# Fitting an antibody to Fumarase D

How do you grip a surface where oily side chains lie among charged ones? This largely helical site on Fumarase D, from Enterobacteriaceae, mixes leucines and valines with acids and bases. A binder has to cover the hydrophobic parts while leaving each charge either a partner or access to water.

The target sequence: MTNKAKQDEELYQEMCRVVGKVVLEMRDLGQEPKHVVIAGLLRTSLANKNIKRSELTTQAMERVVKALAPTQ

The starting antibody Fv: VH: QVQLVQSGAEVKKPGASVKVSCKASGYDLFDYAISWVRQAPGQGIEWMGWIFQFFGVINYAQKVQGRVTMTTDRSTSTAYMDLRSLRSDDTAVYYCARGGASFRKIRKRNNDDEVWGQGTTVTVSS VL: DVVMTQSPLSLPVTLGQPASISCRSSQSPDKNDTNINLNWFQQRPGQSPRRLIYKGSDRQSGVPDRFSGSGSGTDFTLKISRVEAEDVGFYYCMQIYQFHPTFGGGTKVEIK

A model of the two together, with the target as the first chain:
């Protein structure tokens, strides 16, 4: 497995972790996990400069938003 | 052990502000929403708002919108509720609570159970 | 906004007898019932509230099986099969809908 292949797998796993976390937390907060709501929450989180997160998590969140929401 | 420990009782005059702290231990404050509720003497429970740092989302109850600020400090594992322009009807016991995991609970673990702080009495009197 | 209506407001009960508390949500029943996060809380005198029931009928760990929750749509019930002295206190239903928790007004359980 190449270094790039390992990095791609890490990103994919982080994307899965982000989606899983969002969906389950939304259910706990009484919100249906519709794709537009997931994308909106992640966009709000990404826009918040006070939240510190790893580069991997940031990239994963950006990729999830892109996958779930129409491109403008 | 998962715990929420709140700051001590406060006595305030109308027009002042109060800032209640809620120190979390035994888990990462970032990973759970923290709710704030209050209970006036002889009254039921009133939800004031919640903050979920992972999403950067804060929701305030309409009744206190504009007077309340909820924050967290991940490095000290502490949540704060700041209520301004106090009135006599703000007299209550204030609780922080971490909600239990309902839909993500995979087994019986104390780390996923609901946890409440011990309460902070705020008295507003002229 | 959701309104949660509890009845009765006061429930005097003889030790060892059953108790039943009702909660009605103003949220219309629809296909979203599977997303309703309904909870029951107990608050003993002088203590913080604690959750007894989540998802309508699931007991929190450490909650005795004499407590059971049931209901669907907009109508929910908490039952205590045999009231014990330690069950004295206030009981609240709570529903979380679209990021907003709403508590019922409470039911005082007391021993006759």
């Amino acid at each position: 497995m190449t270094n790039k292949a390992k990095q791609d797998e890490e990103l994919y796993q982080e994307m899965c972790r982000v989606v899983g976390k969002v969906v389950l937390e939304m259910r706990d907060l009484g919100q249906e996990p519709k794709h537009v709501v997931i994308a909106g929450l992640l966009r709000t989180s990404l826009a918040n400069k006070n939240i510190k997160r790893s580069e991997l998590t940031t990239q994963a969140m950006e990729r999830v938003v892109k996958a779930l929401a129409p491109t403008q | 052990q998962v715990q929420l420990v709140q700051s001590g009782a406060e006595v305030k005059k109308p027009g002042a502000s109060v800032k209640v702290s809620c120190k979390a231990s035994g888990y990462d404050l970032f990973d759970y929403a923290i709710s704030w509720v209050r209970q006036a003497p002889g009254q039921g429970i009133e939800w004031m708002g919640w903050i979920f740092q992972f999403f950067g989302v804060i929701n305030y109850a309409q009744k206190v919108q504009g007077r309340v600020t909820m924050t967290t400090d991940r490095s000290t594992s502490t949540a704060y509720m700041d209520l301004r322009s106090l009135r006599s009807d703000d007299t209550a016991v204030y609780y922080c609570a971490r909600g239990g995991a309902s839909f993500r609970k995979i087994r019986k673990r104390n780390n996923d159970d609901e946890v409440w702080g011990q309460g902070t009495t705020v008295t507003v009197s002229s | 906004d959701v309104v949660m209506t509890q009845s009765p407001l006061s429930l005097p009960v003889t030790l060892g007898q059953p108790a039943s508390i009702s909660c009605r949500s103003s949220q219309s029943p629809d296909k979203n019932d599977t997303n309703i996060n309904l909870n029951w809380f107990q608050q003993r005198p002088g203590q913080s509230p604690r959750r007894l029931i989540y998802k309508g009928s699931d007991r929190q760990s450490g909650v005795p099986d004499r407590f059971s929750g049931s209901g669907s749509g907009t109508d929910f019930t908490l039952k205590i099969s045999r009231v014990e002295a330690e069950d004295v206190g206030f009981y609240y239903c709570m529903q979380i809908y679209q990021f907003h928790p709403t508590f019922g007004g409470g039911t005082k359980v007391e021993i006759k």

Numbering runs sequentially along each chain, and residues labelled heavy-chain or light-chain belong to the antibody. All structures and outcomes here are computed, not measured.

At the start, heavy-chain F52, F54 and F55 in CDR-H2 lie against the target helix bearing K21, V22 and E25, while CDR-H3 meets target L24, E25, R27 and D28. Heavy-chain W50 and light-chain I96 and F99 gather around target L29. Each variant builds on the running best, which is initially this design.

## The rim of the interface

What is the expected affinity change with heavy-chain D31Q and G56R? A decrease. Heavy-chain D31 makes a salt bridge and a backbone hydrogen bond with target K21, and neutral glutamine cannot preserve the charge pairing. Heavy-chain G56 grazes target T44, S45, N48 and I51, where arginine may lack room. The variant has no reliable pose, so both explanations are inferences.

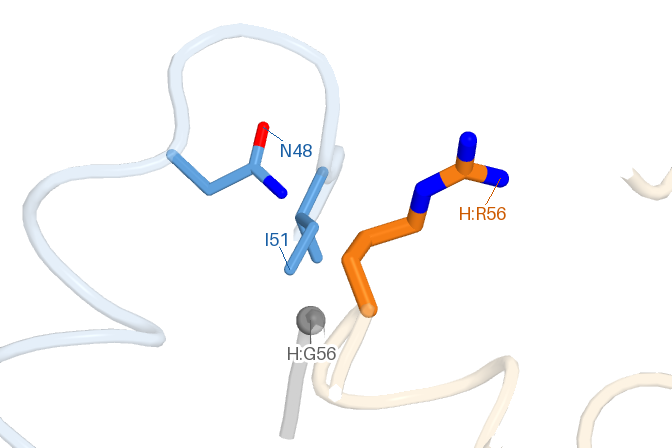
Heavy-chain G56R is overlaid on the earlier pose near target N48 and I51, with the old residue gray, the new one orange and the target blue. Here and below, any dashes link polar atoms that lie close in one sampled model; some don't hold up in repeat predictions, and the text doesn't count them.

With light-chain N35I and Y97W, is the antibody predicted to become less sticky? Yes, less sticky. Light-chain N35 has no steady target contact, and light-chain Y97 only brushes target G30. The variant cannot be placed with confidence, and these sparse contacts do not explain why.

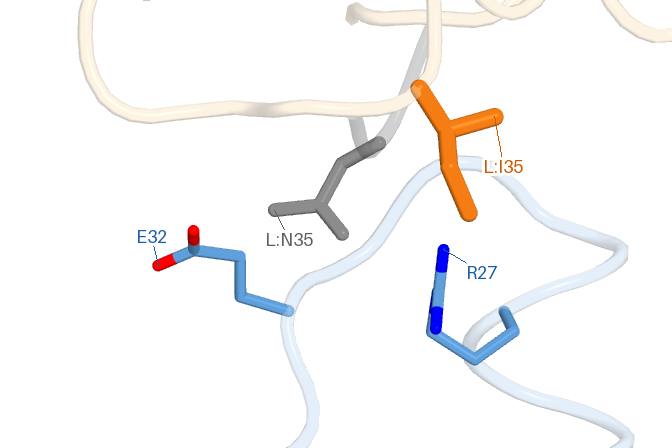
Light-chain N35I is overlaid on the earlier pose near target R27 and E32.

## The aromatic tip of CDR-H2

Following heavy-chain F55H and light-chain H100W, how does modelled binding compare with the running best? It is far worse, with no dependable pose. Heavy-chain F55 rests against target V22, E25 and L41, a mostly hydrophobic patch that probably suits polar histidine poorly. Light-chain H100 makes no lasting target contact, although a bulky tryptophan there could disturb its loop.

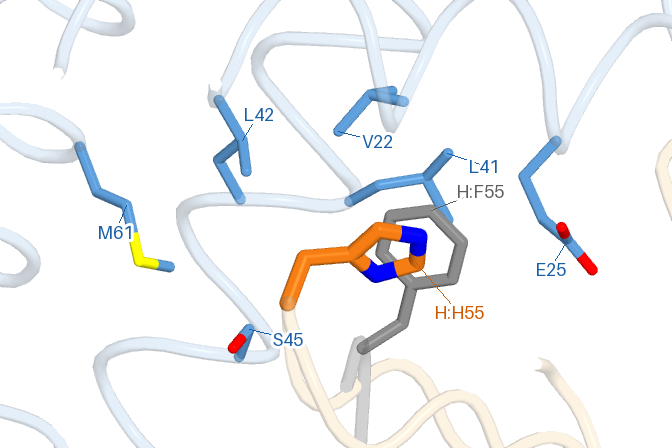
Heavy-chain F55H is shown among target V22, E25, L41 and L42.

Is predicted binding lower or higher after heavy-chain F55V and light-chain Y97G? Lower. Valine is hydrophobic but may be too short to span target V22 and L41 as the ring does. Glycine may also loosen the light-chain loop beside target G30. The new contacts are uncertain, so neither swap can take the blame alone.

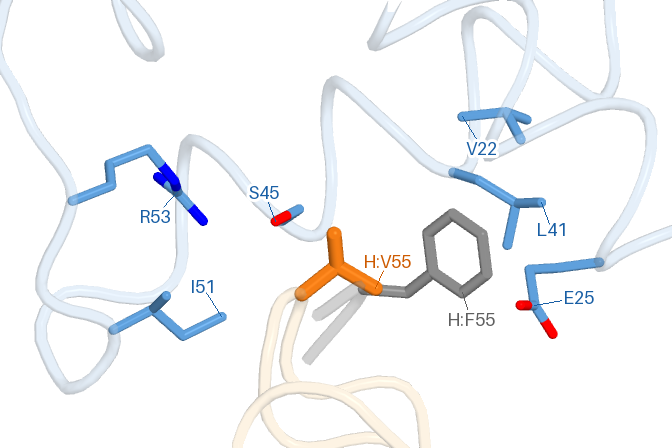
Heavy-chain F55V is laid onto the earlier pose beside target V22, E25 and L41.

What affinity change should we expect from heavy-chain F54G and light-chain Y97A? A decrease, and no clear pose emerges. Heavy-chain F54 leans on target K21 and shares a backbone hydrogen bond with target S45. Lysine's long carbon stem offers a ring a useful packing surface, which glycine cannot cover. The light-chain swap removes another ring, though one that hardly reaches the target.

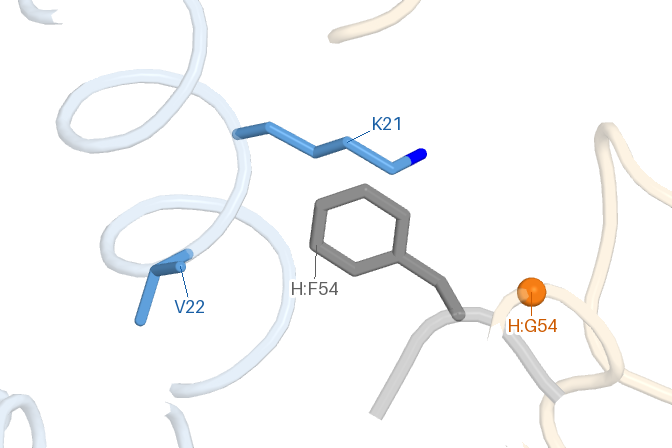
Heavy-chain F54G is laid onto the earlier pose beside target K21 and V22.

Do heavy-chain F54G and F55T make the modelled antibody less sticky? Yes. These swaps strip away the neighbouring rings that cover target K21, V22, E25 and L41. Lost packing is a plausible cause, although the variant's placement is too uncertain to confirm it.

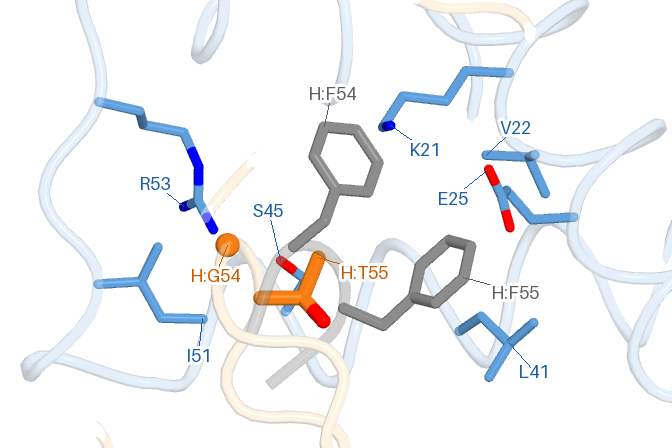
Heavy-chain F54G and F55T are overlaid on the earlier pose near target K21, V22, E25 and L41.

## The base of CDR-H3 and the light-chain loops

After heavy-chain G99F and E114A, how does predicted binding compare with the running best? It is better, and both swaps carry forward. Neither position touches the target steadily, before or after, so contacts do not explain the gain. The swaps sit at opposite ends of CDR-H3 and might influence its shape.

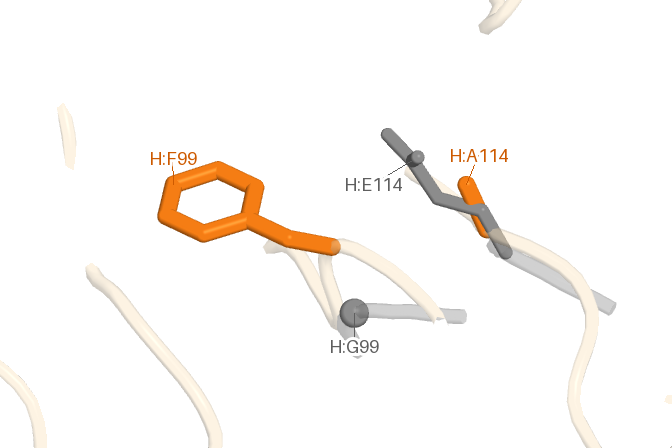
Heavy-chain G99F and E114A are shown with no target residue near enough to draw.

Is computed binding lower or higher with light-chain I96F and F99E? Much lower, leaving no trustworthy pose. Both original residues press against target L29, and light-chain F99 also bonds to its backbone and contacts target Q31. Glutamate would put a charge beside that leucine, while the new phenylalanine may crowd it.

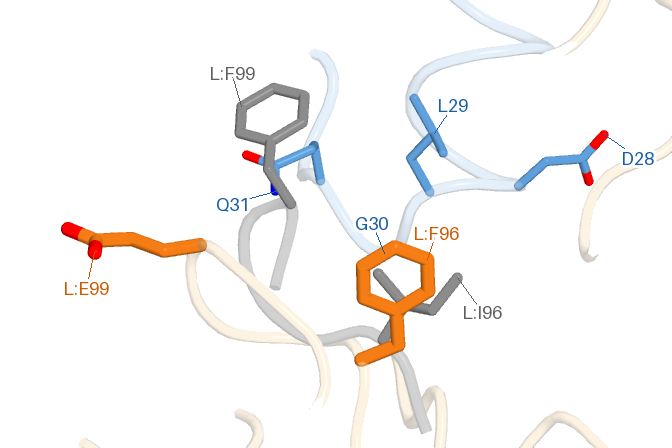
Light-chain I96F and F99E are shown beside target D28, L29, G30 and Q31.

What happens to expected affinity with light-chain D30V and I96K? It falls. Valine removes an acid near target E32. Lysine keeps isoleucine's contact with target L29 and adds a salt bridge to target D28 and a hydrogen bond to its backbone. However, heavy-chain F103 loses its backbone hydrogen bond with that aspartate, and heavy-chain F30 leaves target I51. These losses, or the cost of taking lysine out of water, may outweigh the attractive charge pairing.

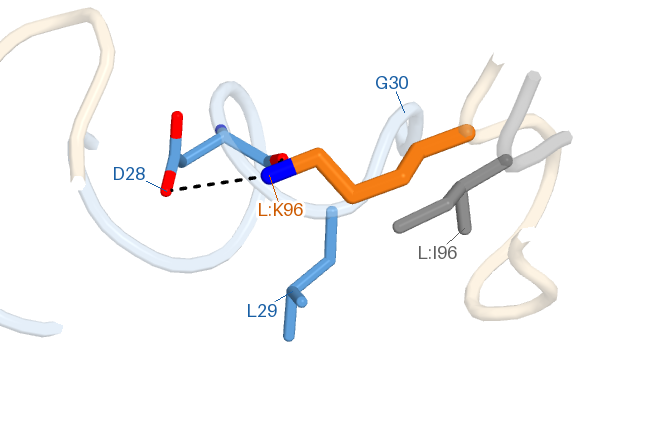
Light-chain I96K is shown with target D28, L29 and G30.

## Around target L29 and L41

With heavy-chain F52M and N111I, is the antibody expected to become less sticky? No, stickier, and this variant becomes the running best. Methionine retains phenylalanine's contacts with target E25 and L29 and also reaches target L41, perhaps because it can bend to fit. Elsewhere, heavy-chain F54 gains target R17, and heavy-chain D31 trades a backbone hydrogen bond for a salt bridge with target K21. Heavy-chain position 111 has no steady target contact in either form, but may contribute indirectly.

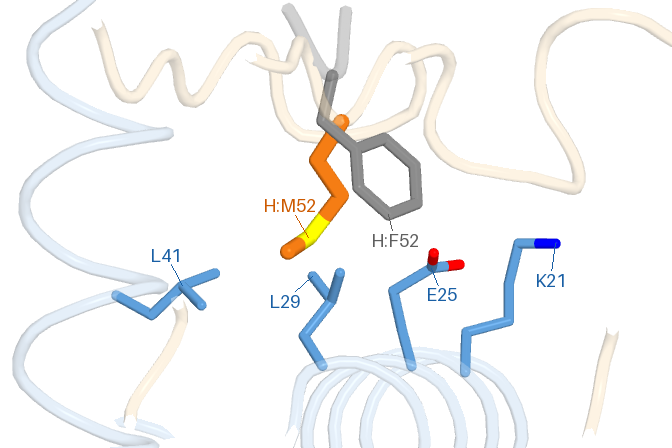
Heavy-chain F52M is shown among target K21, E25, L29 and L41.

Following heavy-chain F103D and light-chain F99L, how does modelled binding compare? It is comparable, and the running best stays. Leucine keeps the light-chain ring's contacts with target M26, Q31, V37 and L41 but loses target L29. Aspartate gives up a backbone hydrogen bond with target D28 and most of the contact with target R27. The pose shifts, and new packing, including heavy-chain A33 against target L29, may compensate.

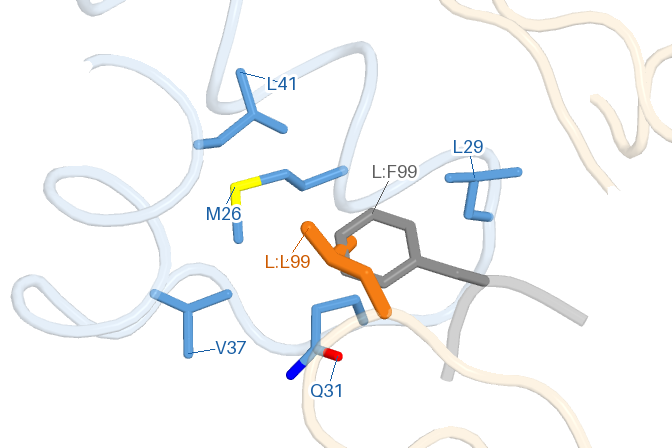
Light-chain F99L is shown among target M26, L29, Q31, V37 and L41.

Is predicted binding lower or higher after heavy-chain M52L and G56W? Far lower. Branched leucine may not follow methionine's path among target E25, L29 and L41. Heavy-chain G56 now has a backbone hydrogen bond with target N48, a close approach that tryptophan could obstruct. Without a credible pose, both remain possibilities.

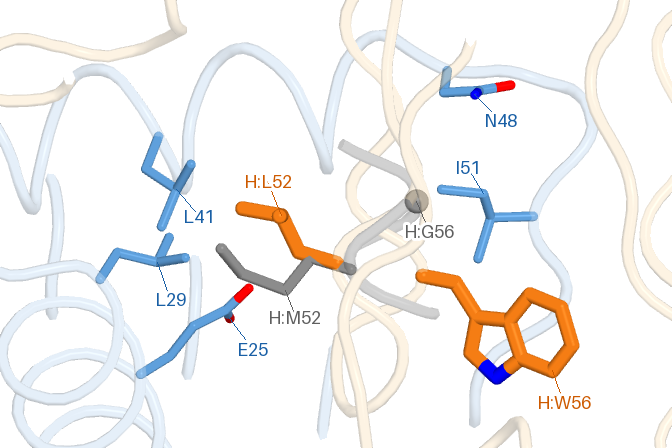
Heavy-chain M52L and G56W are shown with target E25, L29, L41, N48 and I51.

What is the expected affinity change for heavy-chain A101H and light-chain I96V? A decrease. Histidine turns a glancing contact with target D28 into packing and a backbone hydrogen bond, while the shorter valine meets target G30 instead of L29. Heavy-chain F103 also loses its bond with target D28, and heavy-chain R104 its salt bridge with target E25. The new contacts apparently fail to repay the losses.

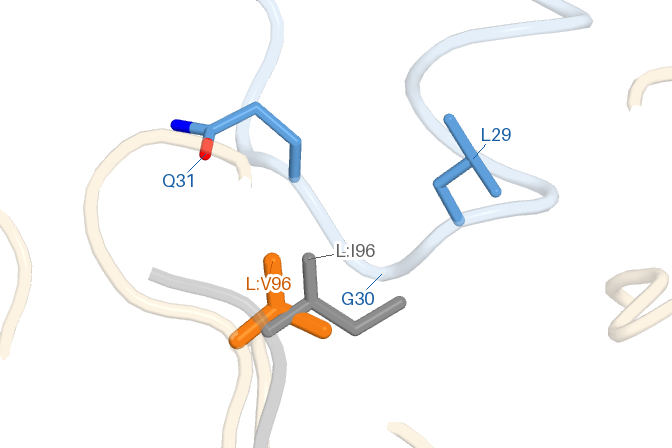
Light-chain I96V is shown near target L29, G30 and Q31, with the old binder laid onto the new pose.

Are heavy-chain Y32H and light-chain F99P predicted to make the antibody less sticky? Yes. Proline has a backbone hydrogen bond with target Q31, but loses the one with target L29 and all of the ring's packing against target M26, L29, Q31, V37 and L41. That seems the likelier cause, since histidine gives up only a faint contact with target E25.

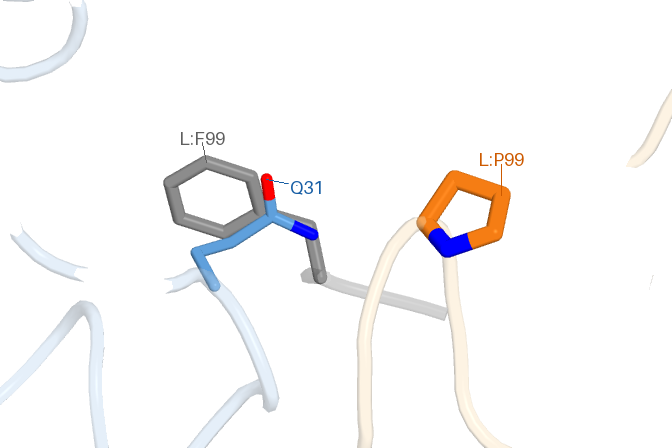
Light-chain F99P is shown beside target Q31, with the old binder laid onto the new pose.

## The polar flanks

With heavy-chain D31E and light-chain N35D, how does computed binding compare with the running best? It is about the same, and neither swap is kept. The longer heavy-chain acid loses the salt bridge with target K21, while the new light-chain acid forms one with target R27, which asparagine only skims. The two effects may cancel.

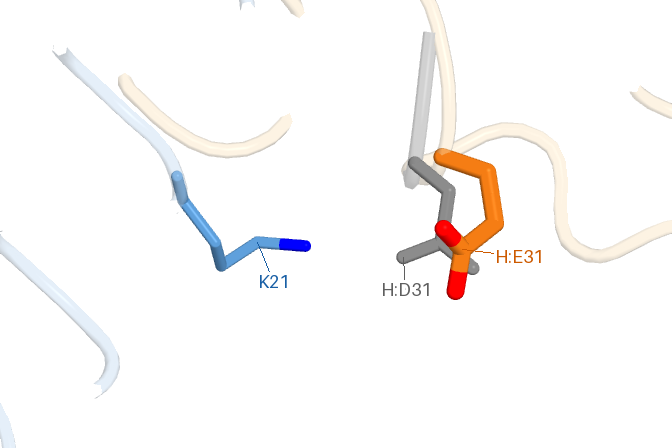
Heavy-chain D31E is shown beside target K21.

Is modelled binding lower or higher after heavy-chain V57T and light-chain Y97F? Lower. Valine contacts target L41 and S45, whereas the more polar threonine keeps only the leucine. Heavy-chain G56 also loses its bond with target N48, and heavy-chain R104 its contacts with target L24 and E25. Either light-chain ring merely brushes target G30, so the contacts point tentatively to the heavy-chain swap.

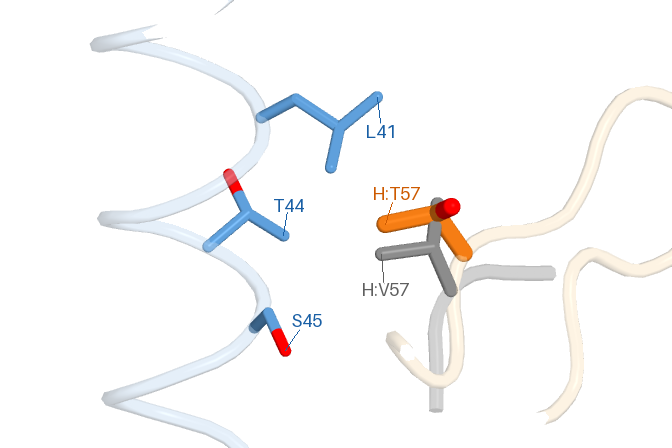
Heavy-chain V57T is shown with target L41, T44 and S45.

What affinity change is expected from heavy-chain F54L and G56K? A large decrease, with no convincing pose. Leucine lacks the flat face that lies against target R17 and K21. Lysine adds bulk and charge where glycine approaches target N48, so either swap could unseat the loop.

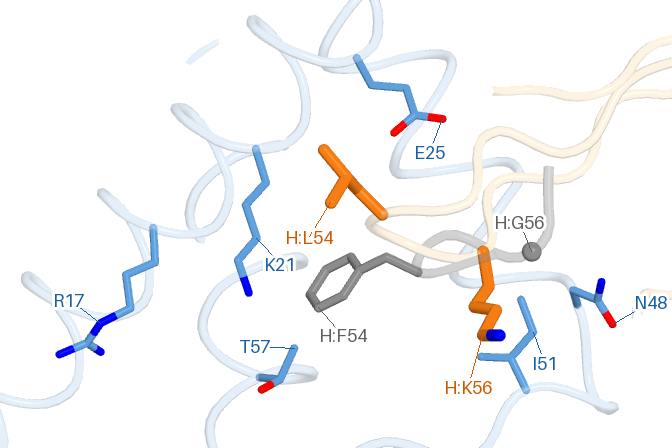
Heavy-chain F54L and G56K are shown near target R17, K21, N48 and I51.

Do heavy-chain S102R and light-chain P101Y make the antibody less sticky in the prediction? No, stickier, and both are kept. Serine offers target D28 a backbone hydrogen bond, whereas arginine forms a salt bridge with it and lies along both it and target L24. Tyrosine reaches target L29 from a position where proline has no steady contact. Charge pairing and fuller cover of the leucine may both help.

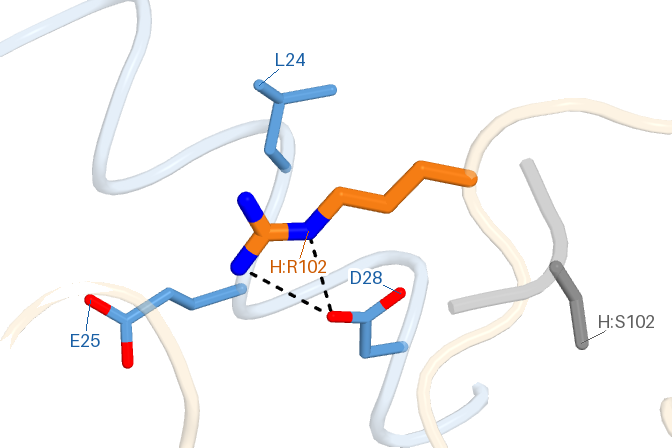
Heavy-chain S102R is shown with target L24, E25 and D28.

## The assembled interface

The best design overall carries heavy-chain F52M, G99F, S102R, N111I and E114A with light-chain P101Y, and is predicted to bind far better than the start.

Its sequence: VH: QVQLVQSGAEVKKPGASVKVSCKASGYDLFDYAISWVRQAPGQGIEWMGWIMQFFGVINYAQKVQGRVTMTTDRSTSTAYMDLRSLRSDDTAVYYCARFGARFRKIRKRNIDDAVWGQGTTVTVSS VL: DVVMTQSPLSLPVTLGQPASISCRSSQSPDKNDTNINLNWFQQRPGQSPRRLIYKGSDRQSGVPDRFSGSGSGTDFTLKISRVEAEDVGFYYCMQIYQFHYTFGGGTKVEIK

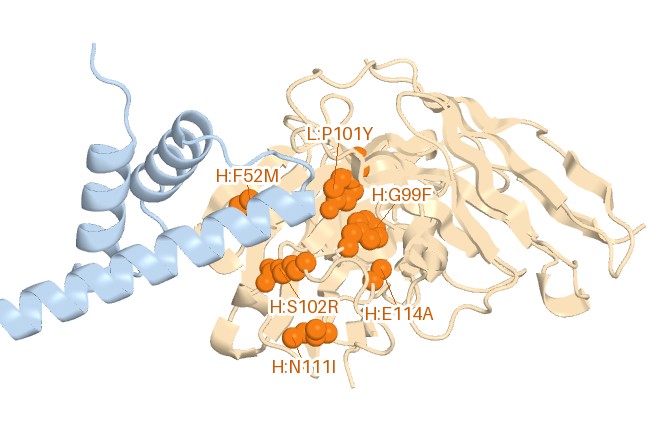
The final complex has the target in pale blue, the binder in pale orange and the side chains that differ from the start as orange spheres.

What, then, does this target want? Because the swaps come in pairs, each position's preference is an inference. The predictions favor a hydrophobic enclosure for target L29, built from heavy-chain A33, W50 and M52 and light-chain I96, F99 and Y101. They favor aromatic rings at heavy-chain 54 and 55, covering target R17, K21, V22 and L41, followed by tiny heavy-chain G56 near target N48 and nonpolar heavy-chain V57 against target L41. Around this core, they favor charges with suitable reach: heavy-chain D31 for target K21 and heavy-chain R102 for target D28.

The predictions argue against shrinking those two CDR-H2 rings, adding bulk at heavy-chain 56, shortening light-chain I96 or putting a charge at light-chain 96 or 99. At light-chain 99, leucine appears tolerable, while proline does not. A new salt bridge alone is no assurance of a predicted gain, so check what happens to the contacts around it.